# Reshaping a minibinder against BC_1012

We began with a helical minibinder of 94 residues, which laid its second and third helices against UPF0145 protein BC_1012 from Bacillus cereus.

Here is the target: MIVTTTSGIQGKEIIEYIDIVNGEAIMGANIVRDLFASVRDVVGGRAGSYESKLKEARDIAMDEMKELAKQKGANAIVGVDVDYEVVRDGMLMVAVSGTAVRI

And here is the starting design: GEEEVARRLVDELAGNPFAFQVFKIAVQYFEQNPDDPELKERVIEFMTELLGGDPEVREELRGMSAEELVRYAKRVLERAKREAAARARRAAHQ

The predicted pose of the binder on its target:
């Protein structure tokens, strides 16, 4: 399944706009505090383990969105947006959204 | 001054998507806990470190209230998002 942040896919026509789809993952408050403790590493590009944890959470949210799109009969998702939001008690939510389409 | 610091921060964040994302998270967490001096200091440290650890930048930012710092940081984040998008458009047409 093609998943892209762009509104279209080069070389492909969108035959049908099916629905908005989304996915989310929540990480505990320790990840937010750990990122705070590592400011110099984050700025200096040495925070690879933290970057991998954020990516893992994003991938979980993306997989949820892809499964919803498949259930709705889509074969691609366009206009994908990834957002990180601090929610209650300092937990981090990764939220993804996009438009499920047929190409 | 304050605007020059803001422009430098925007340039650094627009070129570093991971740092942008972490800074956005940090500002949100600080906004939810504005009376926490450790969080305020971490936000200031983040911005200062982006600009090479400049002590004049650090002192200028420390002069802001928590509310002022949150508003300032949010403006920087919005400008950096727009600047990153503008860079991507220019690269696509170069």
């Amino acid at each position: 399944m093609i998943v892209t942040t762009t509104s279209g896919i080069q070389g492909k026509e969108i035959i049908e706009y099916i629905d908005i789809v989304n996915g989310e993952a929540i990480m505990g408050a320790n990840i937010v505090r750990d990122l705070f403790a590592s400011v110099r590493d984050v700025v200096g590009g040495r925070a690879g383990s933290y970057e991998s944890k954020l990516k893992e959470a994003r991938d979980i949210a993306m997989d949820e969105m892809k499964e919803l799109a498949k259930q709705k009969g889509a074969n691609a998702i366009v206009g994908v947006d990834v957002d990180y939001e601090v929610v209650r008690d300092g937990m981090l939510m990764v939220a993804v959204s996009g438009t499920a389409v047929r190409i | 001054g304050e605007e020059e610091v803001a422009r430098r921060l925007v340039d650094e964040l627009a070129g570093n998507p991971f740092a942008f994302q972490v800074f956005k998270i940090a500002v949100q967490y600080f906004e939810q806990n504005p009376d926490d001096p450790e969080l305020k200091e971490r936000v200031i440290e983040f911005m200062t470190e982006l600009l090479g650890g400049d002590p004049e930048v650090r002192e200028e930012l420390r002069g802001m209230s928590a509310e002022e710092l949150v508003r300032y940081a949010k403006r920087v984040l919005e400008r950096a998002k727009r600047e990153a998008a503008a860079r991507a458009r220019r690269a696509a047409h170069q």

Binder helix 2 reached from the target's greasy helical face, around L35 and F36, to a strand running from D83 to V87. Helix 3 covered target F36, V39 and V43. Every structure and binding effect you will see came from prediction, not laboratory measurement. Each variant was compared with the best design so far, the reference, and all changes were made in the binder.

## V22->W

We first assessed V22->W, and it was predicted to bind less strongly than the starting design. The valine, on helix 2, had rested against target L35 and V42. With tryptophan, the binder could not be placed reliably, so crowding by the large ring is only a guess.

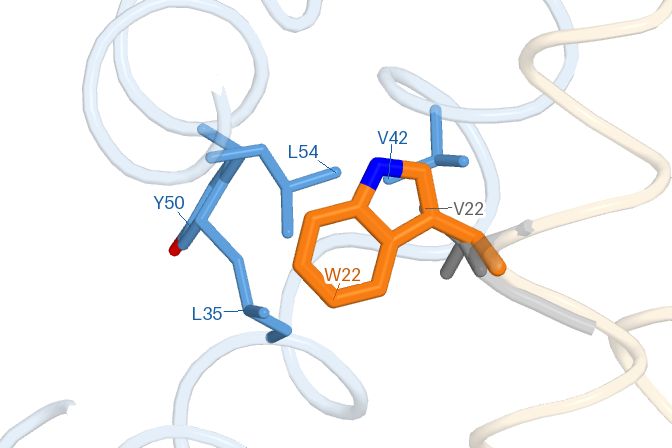
V22->W beside target L35, V42, Y50 and L54, with the old side chain gray, the new one orange and target residues blue. These views use one predicted model apiece and draw its polar contacts as dashes; some don't hold up in repeat predictions, and the text doesn't count them.

## V22->I/A26->M/R42->G

Predicted binding with V22->I/A26->M/R42->G improved, and this became the reference. Isoleucine kept valine's partners, while methionine reached past target F36 to L35. On helix 3, glycine gave up most of arginine's contact with F36. Elsewhere, binder D36 gained a salt bridge to target R33. Fuller hydrophobic packing plausibly helped, but we cannot divide the credit.

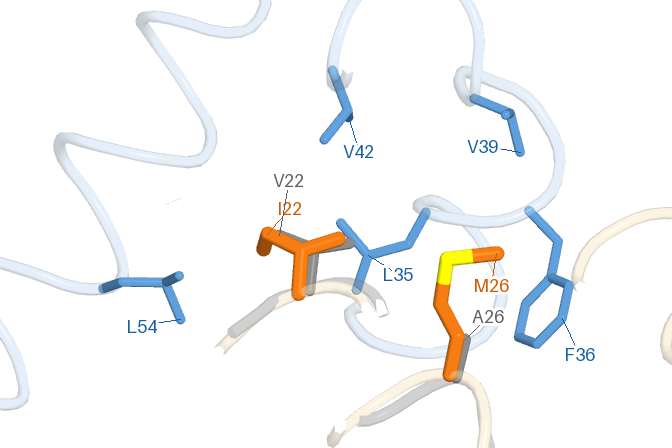
V22->I and A26->M near target L35, F36, V39 and V42.

## Q21->T/M26->F/V27->A

In silico, Q21->T/M26->F/V27->A lowered affinity, so the reference stayed. Along helix 2, threonine met target Y84 as glutamine had, phenylalanine added target V39 to methionine's partners, and position 27 still made no lasting contact. Binder Q28 and E38 lost polar links to target E85 and R33, respectively, which may have outweighed the added packing.

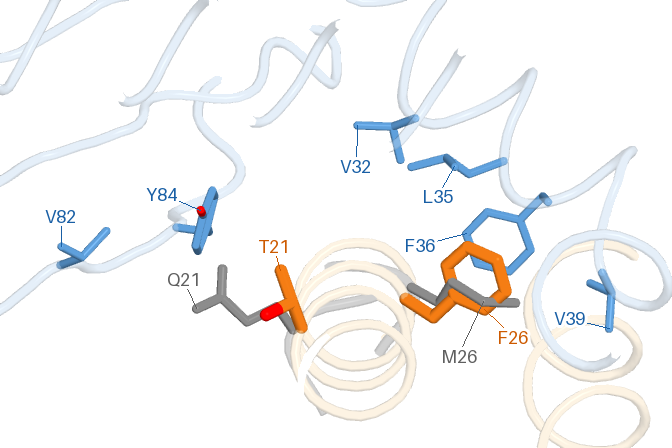
M26->F and Q21->T with target L35, F36, V39 and Y84.

## F18->N/I22->W/Y29->G

Our model suggested that F18->N/I22->W/Y29->G left recognition about the same, and we kept the reference. Asparagine hydrogen-bonded to target E51, where phenylalanine had packed. Tryptophan found room this time, reaching target Y50 and L54 as well as L35 and V42. Glycine surrendered tyrosine's broad contact with the target's helix and strands, so gains and losses may have cancelled.

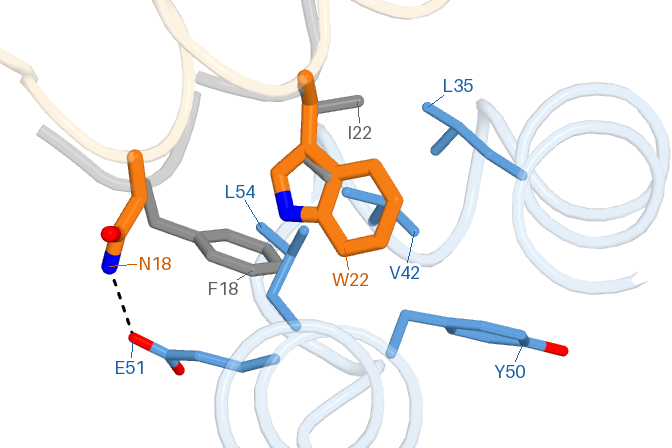
I22->W and F18->N among target L35, V42, Y50, E51 and L54.

## D36->E/L50->F

D36->E/L50->F was computed to be favorable for binding, and both changes were carried forward. The loop glutamate dropped aspartate's salt bridge to target R33, while phenylalanine on helix 3 settled against target V43, which leucine had only grazed. Binder F18, K24 and M26 also gained contacts, so the benefit may have been indirect.

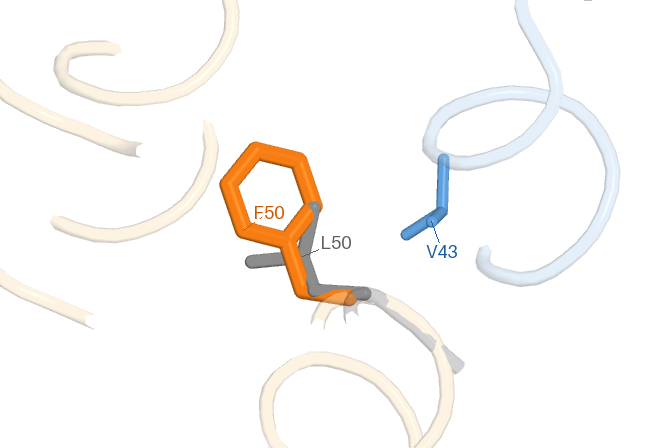
L50->F next to target V43.

## K24->Y/L39->F/E49->T

When we assessed K24->Y/L39->F/E49->T, it was predicted to bind far less strongly than the reference. The lysine on helix 2 had paired with target D83 and E85 and hydrogen-bonded to the Y84 backbone. Tyrosine still reached D83 and Y84, but without a charge. On helix 3, position 39 stayed on target F36, and threonine lost glutamate's contact with target R40. I suspect the missing salt bridges, though this variant did not isolate them.

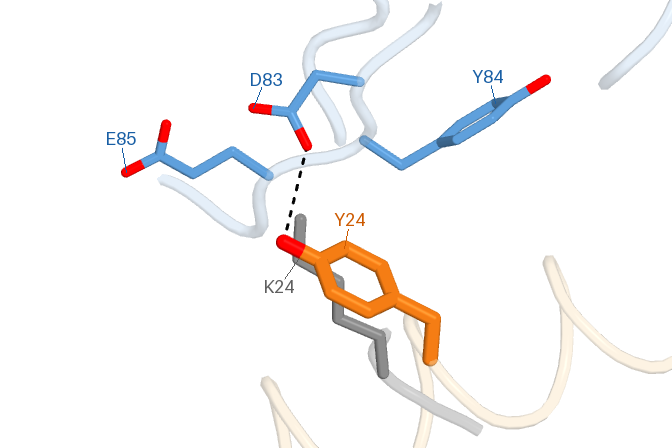
K24->Y facing target D83, Y84 and E85.

## K24->Y/Q28->R/L39->F

Modelled binding with K24->Y/Q28->R/L39->F worsened sharply. Lysine's salt bridges disappeared again. Arginine supplied its own bridge to target D83, but abandoned glutamine's hydrogen bonds to E85 and the V86 backbone. A positive charge one turn along was apparently no substitute, although this variant and the previous one also shared L39->F.

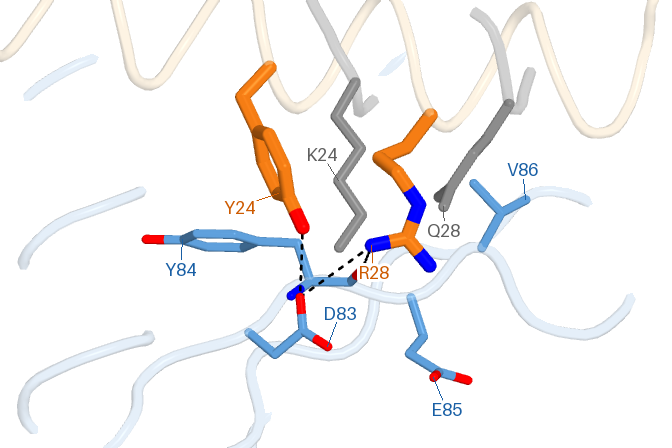
Q28->R and K24->Y along target D83, Y84, E85 and V86.

## Q21->I

In silico, Q21->I left affinity essentially unaltered, and the reference stood. Isoleucine lay against target Y84 just as glutamine had, while a few neighboring contacts shifted. This helix 2 position seemed to have no particular need for an amide.

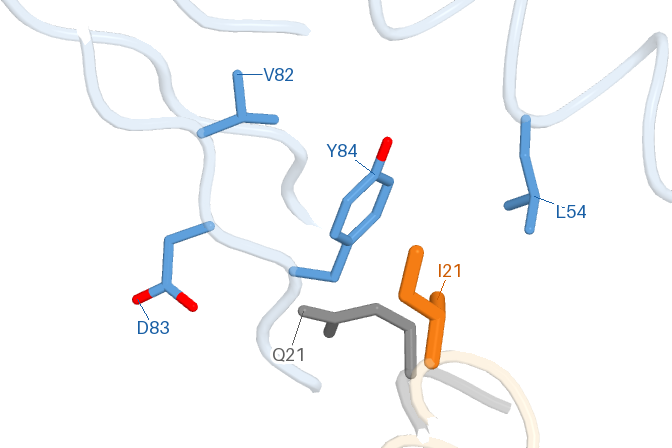
Q21->I near target L54, V82, D83 and Y84.

## Q28->H

Our model suggested that Q28->H hindered recognition, so it was set aside. Histidine still touched target V86, but lost the hydrogen bonds to that residue's backbone and to E85. Because this change came alone, we can infer that glutamine's reach and flexible amide suited the strand better than a rigid ring.

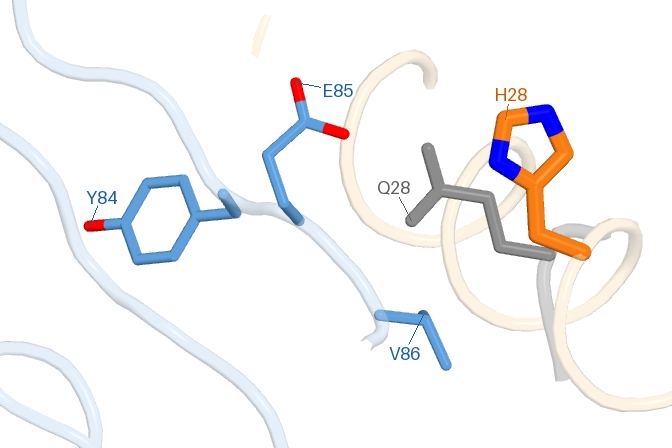
Q28->H beside target Y84, E85 and V86.

## A19->L/Q21->I/E38->F

A19->L/Q21->I/E38->F was predicted to favor binding and became the reference. Leucine on helix 2 reached target V42, where alanine had made no lasting contact. Phenylalanine on helix 3 covered target F36 and A37, where glutamate had only brushed F36. Isoleucine stayed on target Y84. Since Q21->I alone had been neutral, the new hydrophobic contacts are the likelier explanation, even though binder R58 now sat near the like charge of target R40.

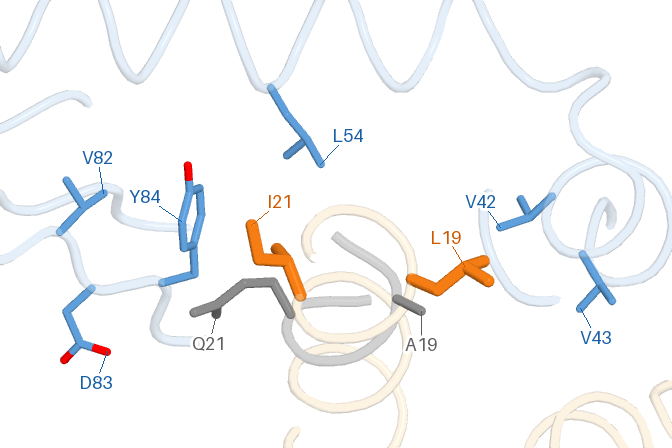
Q21->I and A19->L with target V42, V43, L54 and Y84.

## F18->I/Y29->F/F50->L

We next assessed F18->I/Y29->F/F50->L, which was expected to bind about as strongly as the reference and was not adopted. Isoleucine kept target E51 but lost L54, and leucine still met target V43. Phenylalanine preserved all of tyrosine's packing without its hydrogen bond to target R33, hinting that the hydroxyl was dispensable here.

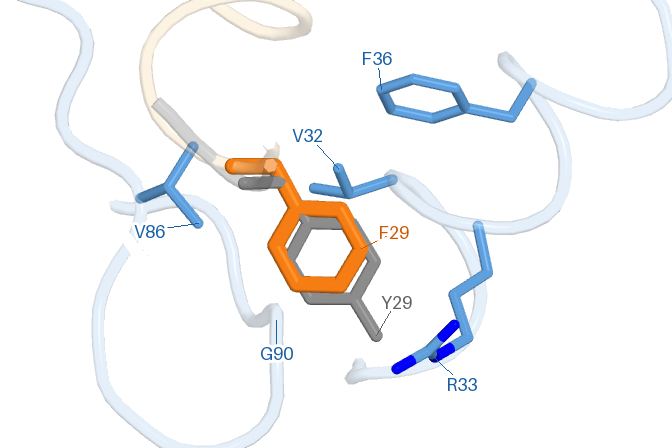
Y29->F among target V32, R33, F36, V86 and G90.

## Q28->H/Q32->F

Predicted binding with Q28->H/Q32->F worsened greatly. Both helix 2 glutamines had hydrogen-bonded to the backbone of target V86. Histidine now only skimmed the strand, and phenylalanine leaned on target V86 and G90 with no polar group to offer. Packing apparently could not replace those backbone bonds.

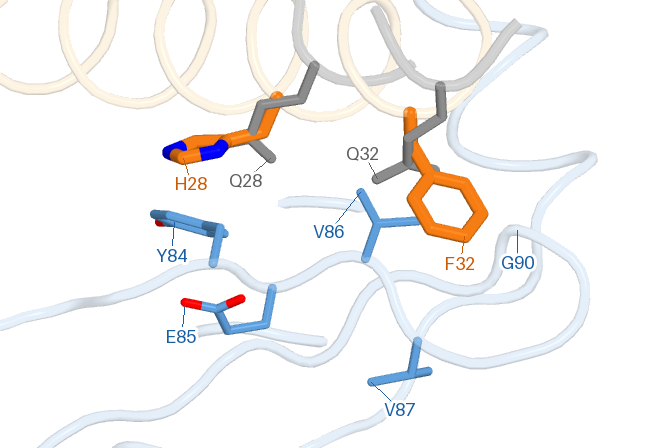
Q32->F and Q28->H near target Y84, E85, V86, V87 and G90.

## F18->K/M26->Y/E45->V

In silico, F18->K/M26->Y/E45->V lowered affinity by a wide margin. Lysine lost most of phenylalanine's contact with target E51 and L54, and valine on helix 3 could not keep the salt bridge to target R40. Tyrosine gained target V39 and a hydrogen bond to the L35 backbone, but binder L19 and I22 lost packing. Its bulk may have displaced helix 2, though any of these changes could have contributed.

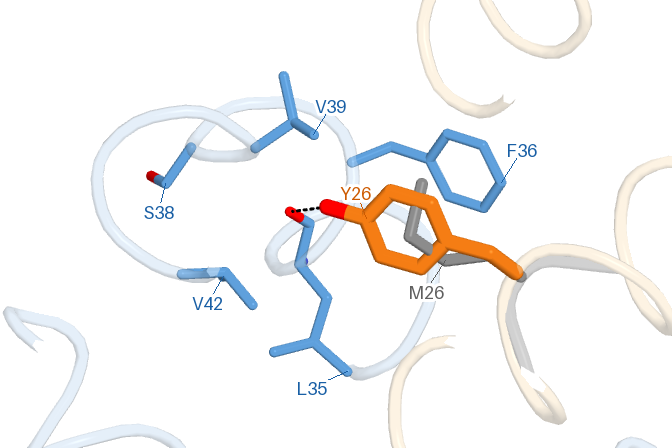
M26->Y against target L35, F36, S38, V39 and V42.

## F50->L

Our model suggested that F50->L slightly enhanced recognition, making it the reference. The restored leucine only grazed target V43, and binder F38 lost target A37, so the contacts do not explain the gain. The result does caution us against crediting phenylalanine for the earlier improvement with D36->E/L50->F.

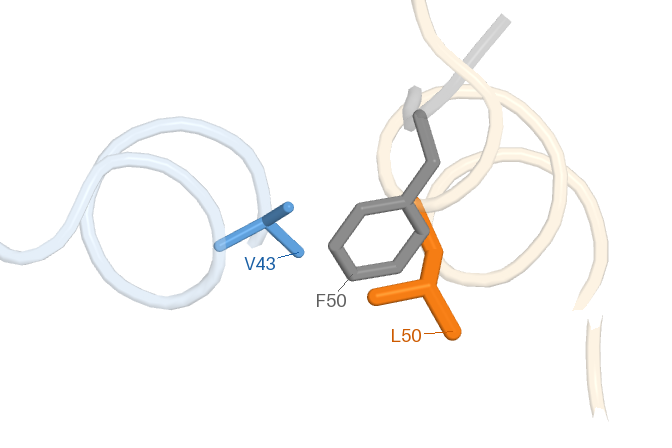
F50->L next to target V43.

## I25->W/E49->V

I25->W/E49->V was computed to be unfavorable for binding and was dropped. The isoleucine, midway along helix 2, had nestled among target V32, L35, Y84, V86 and L92. Tryptophan reached target M27, I31 and the G90 backbone but lost Y84, and binder M26 and Y29 shed contacts. Valine also gave up the salt bridge to target R40. Crowding, lost charge or both could have been responsible.

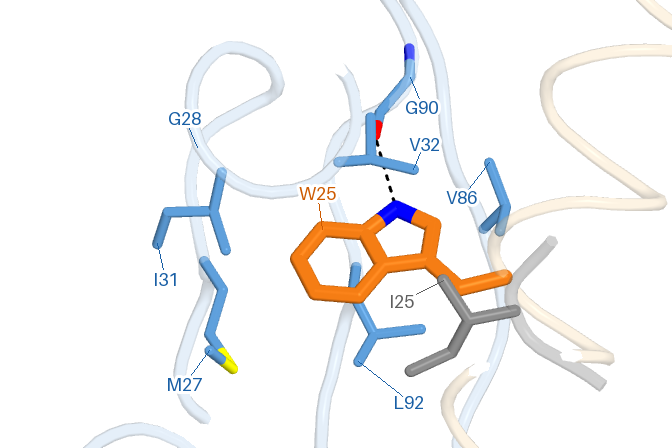
I25->W among target M27, I31, V32, V86, G90 and L92.

## The final design and what the target wants

The best design carried A19->L/Q21->I/V22->I/A26->M/D36->E/E38->F/R42->G. It was predicted to bind far better than the start, with moderate confidence in the modelled interface.

Here is its sequence: GEEEVARRLVDELAGNPFLFIIFKIMVQYFEQNPDEPFLKEGVIEFMTELLGGDPEVREELRGMSAEELVRYAKRVLERAKREAAARARRAAHQ

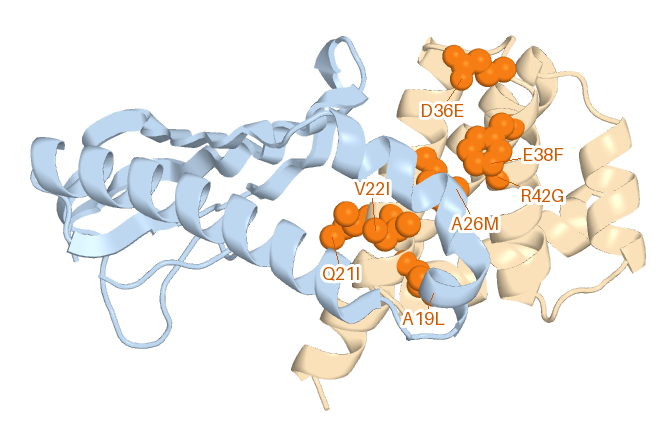
The final complex, with the target pale blue, the binder pale orange and side chains that differ from the start as orange spheres.

So what does this target want? Over its helical face, the predictions favor hydrophobic coverage: binder L19, I22 and M26 around target L35, F36 and V42, with binder F38, L39 and F46 alongside. Binder I25 and an aromatic ring at 29 span the target's helix and strands, while binder F18 covers target E51 and L54.

Along the strand, the predictions favor polar partners: lysine at 24 opposite target D83, and glutamines at 28 and 32 for the target's V86 backbone. Binder glutamates at 45 and 49 complement target R40. Position 21 accepted glutamine or isoleucine, and position 50 did not need a ring.

They argue against trading those polar residues for rings or small uncharged side chains, and for caution with aromatics at 25 and 26, or with tryptophan at 22 as a lone change. Most of this evidence came from combined changes, but overall the predictions favor filling the greasy face while preserving the hydrogen bonds and charge pairs at its edges.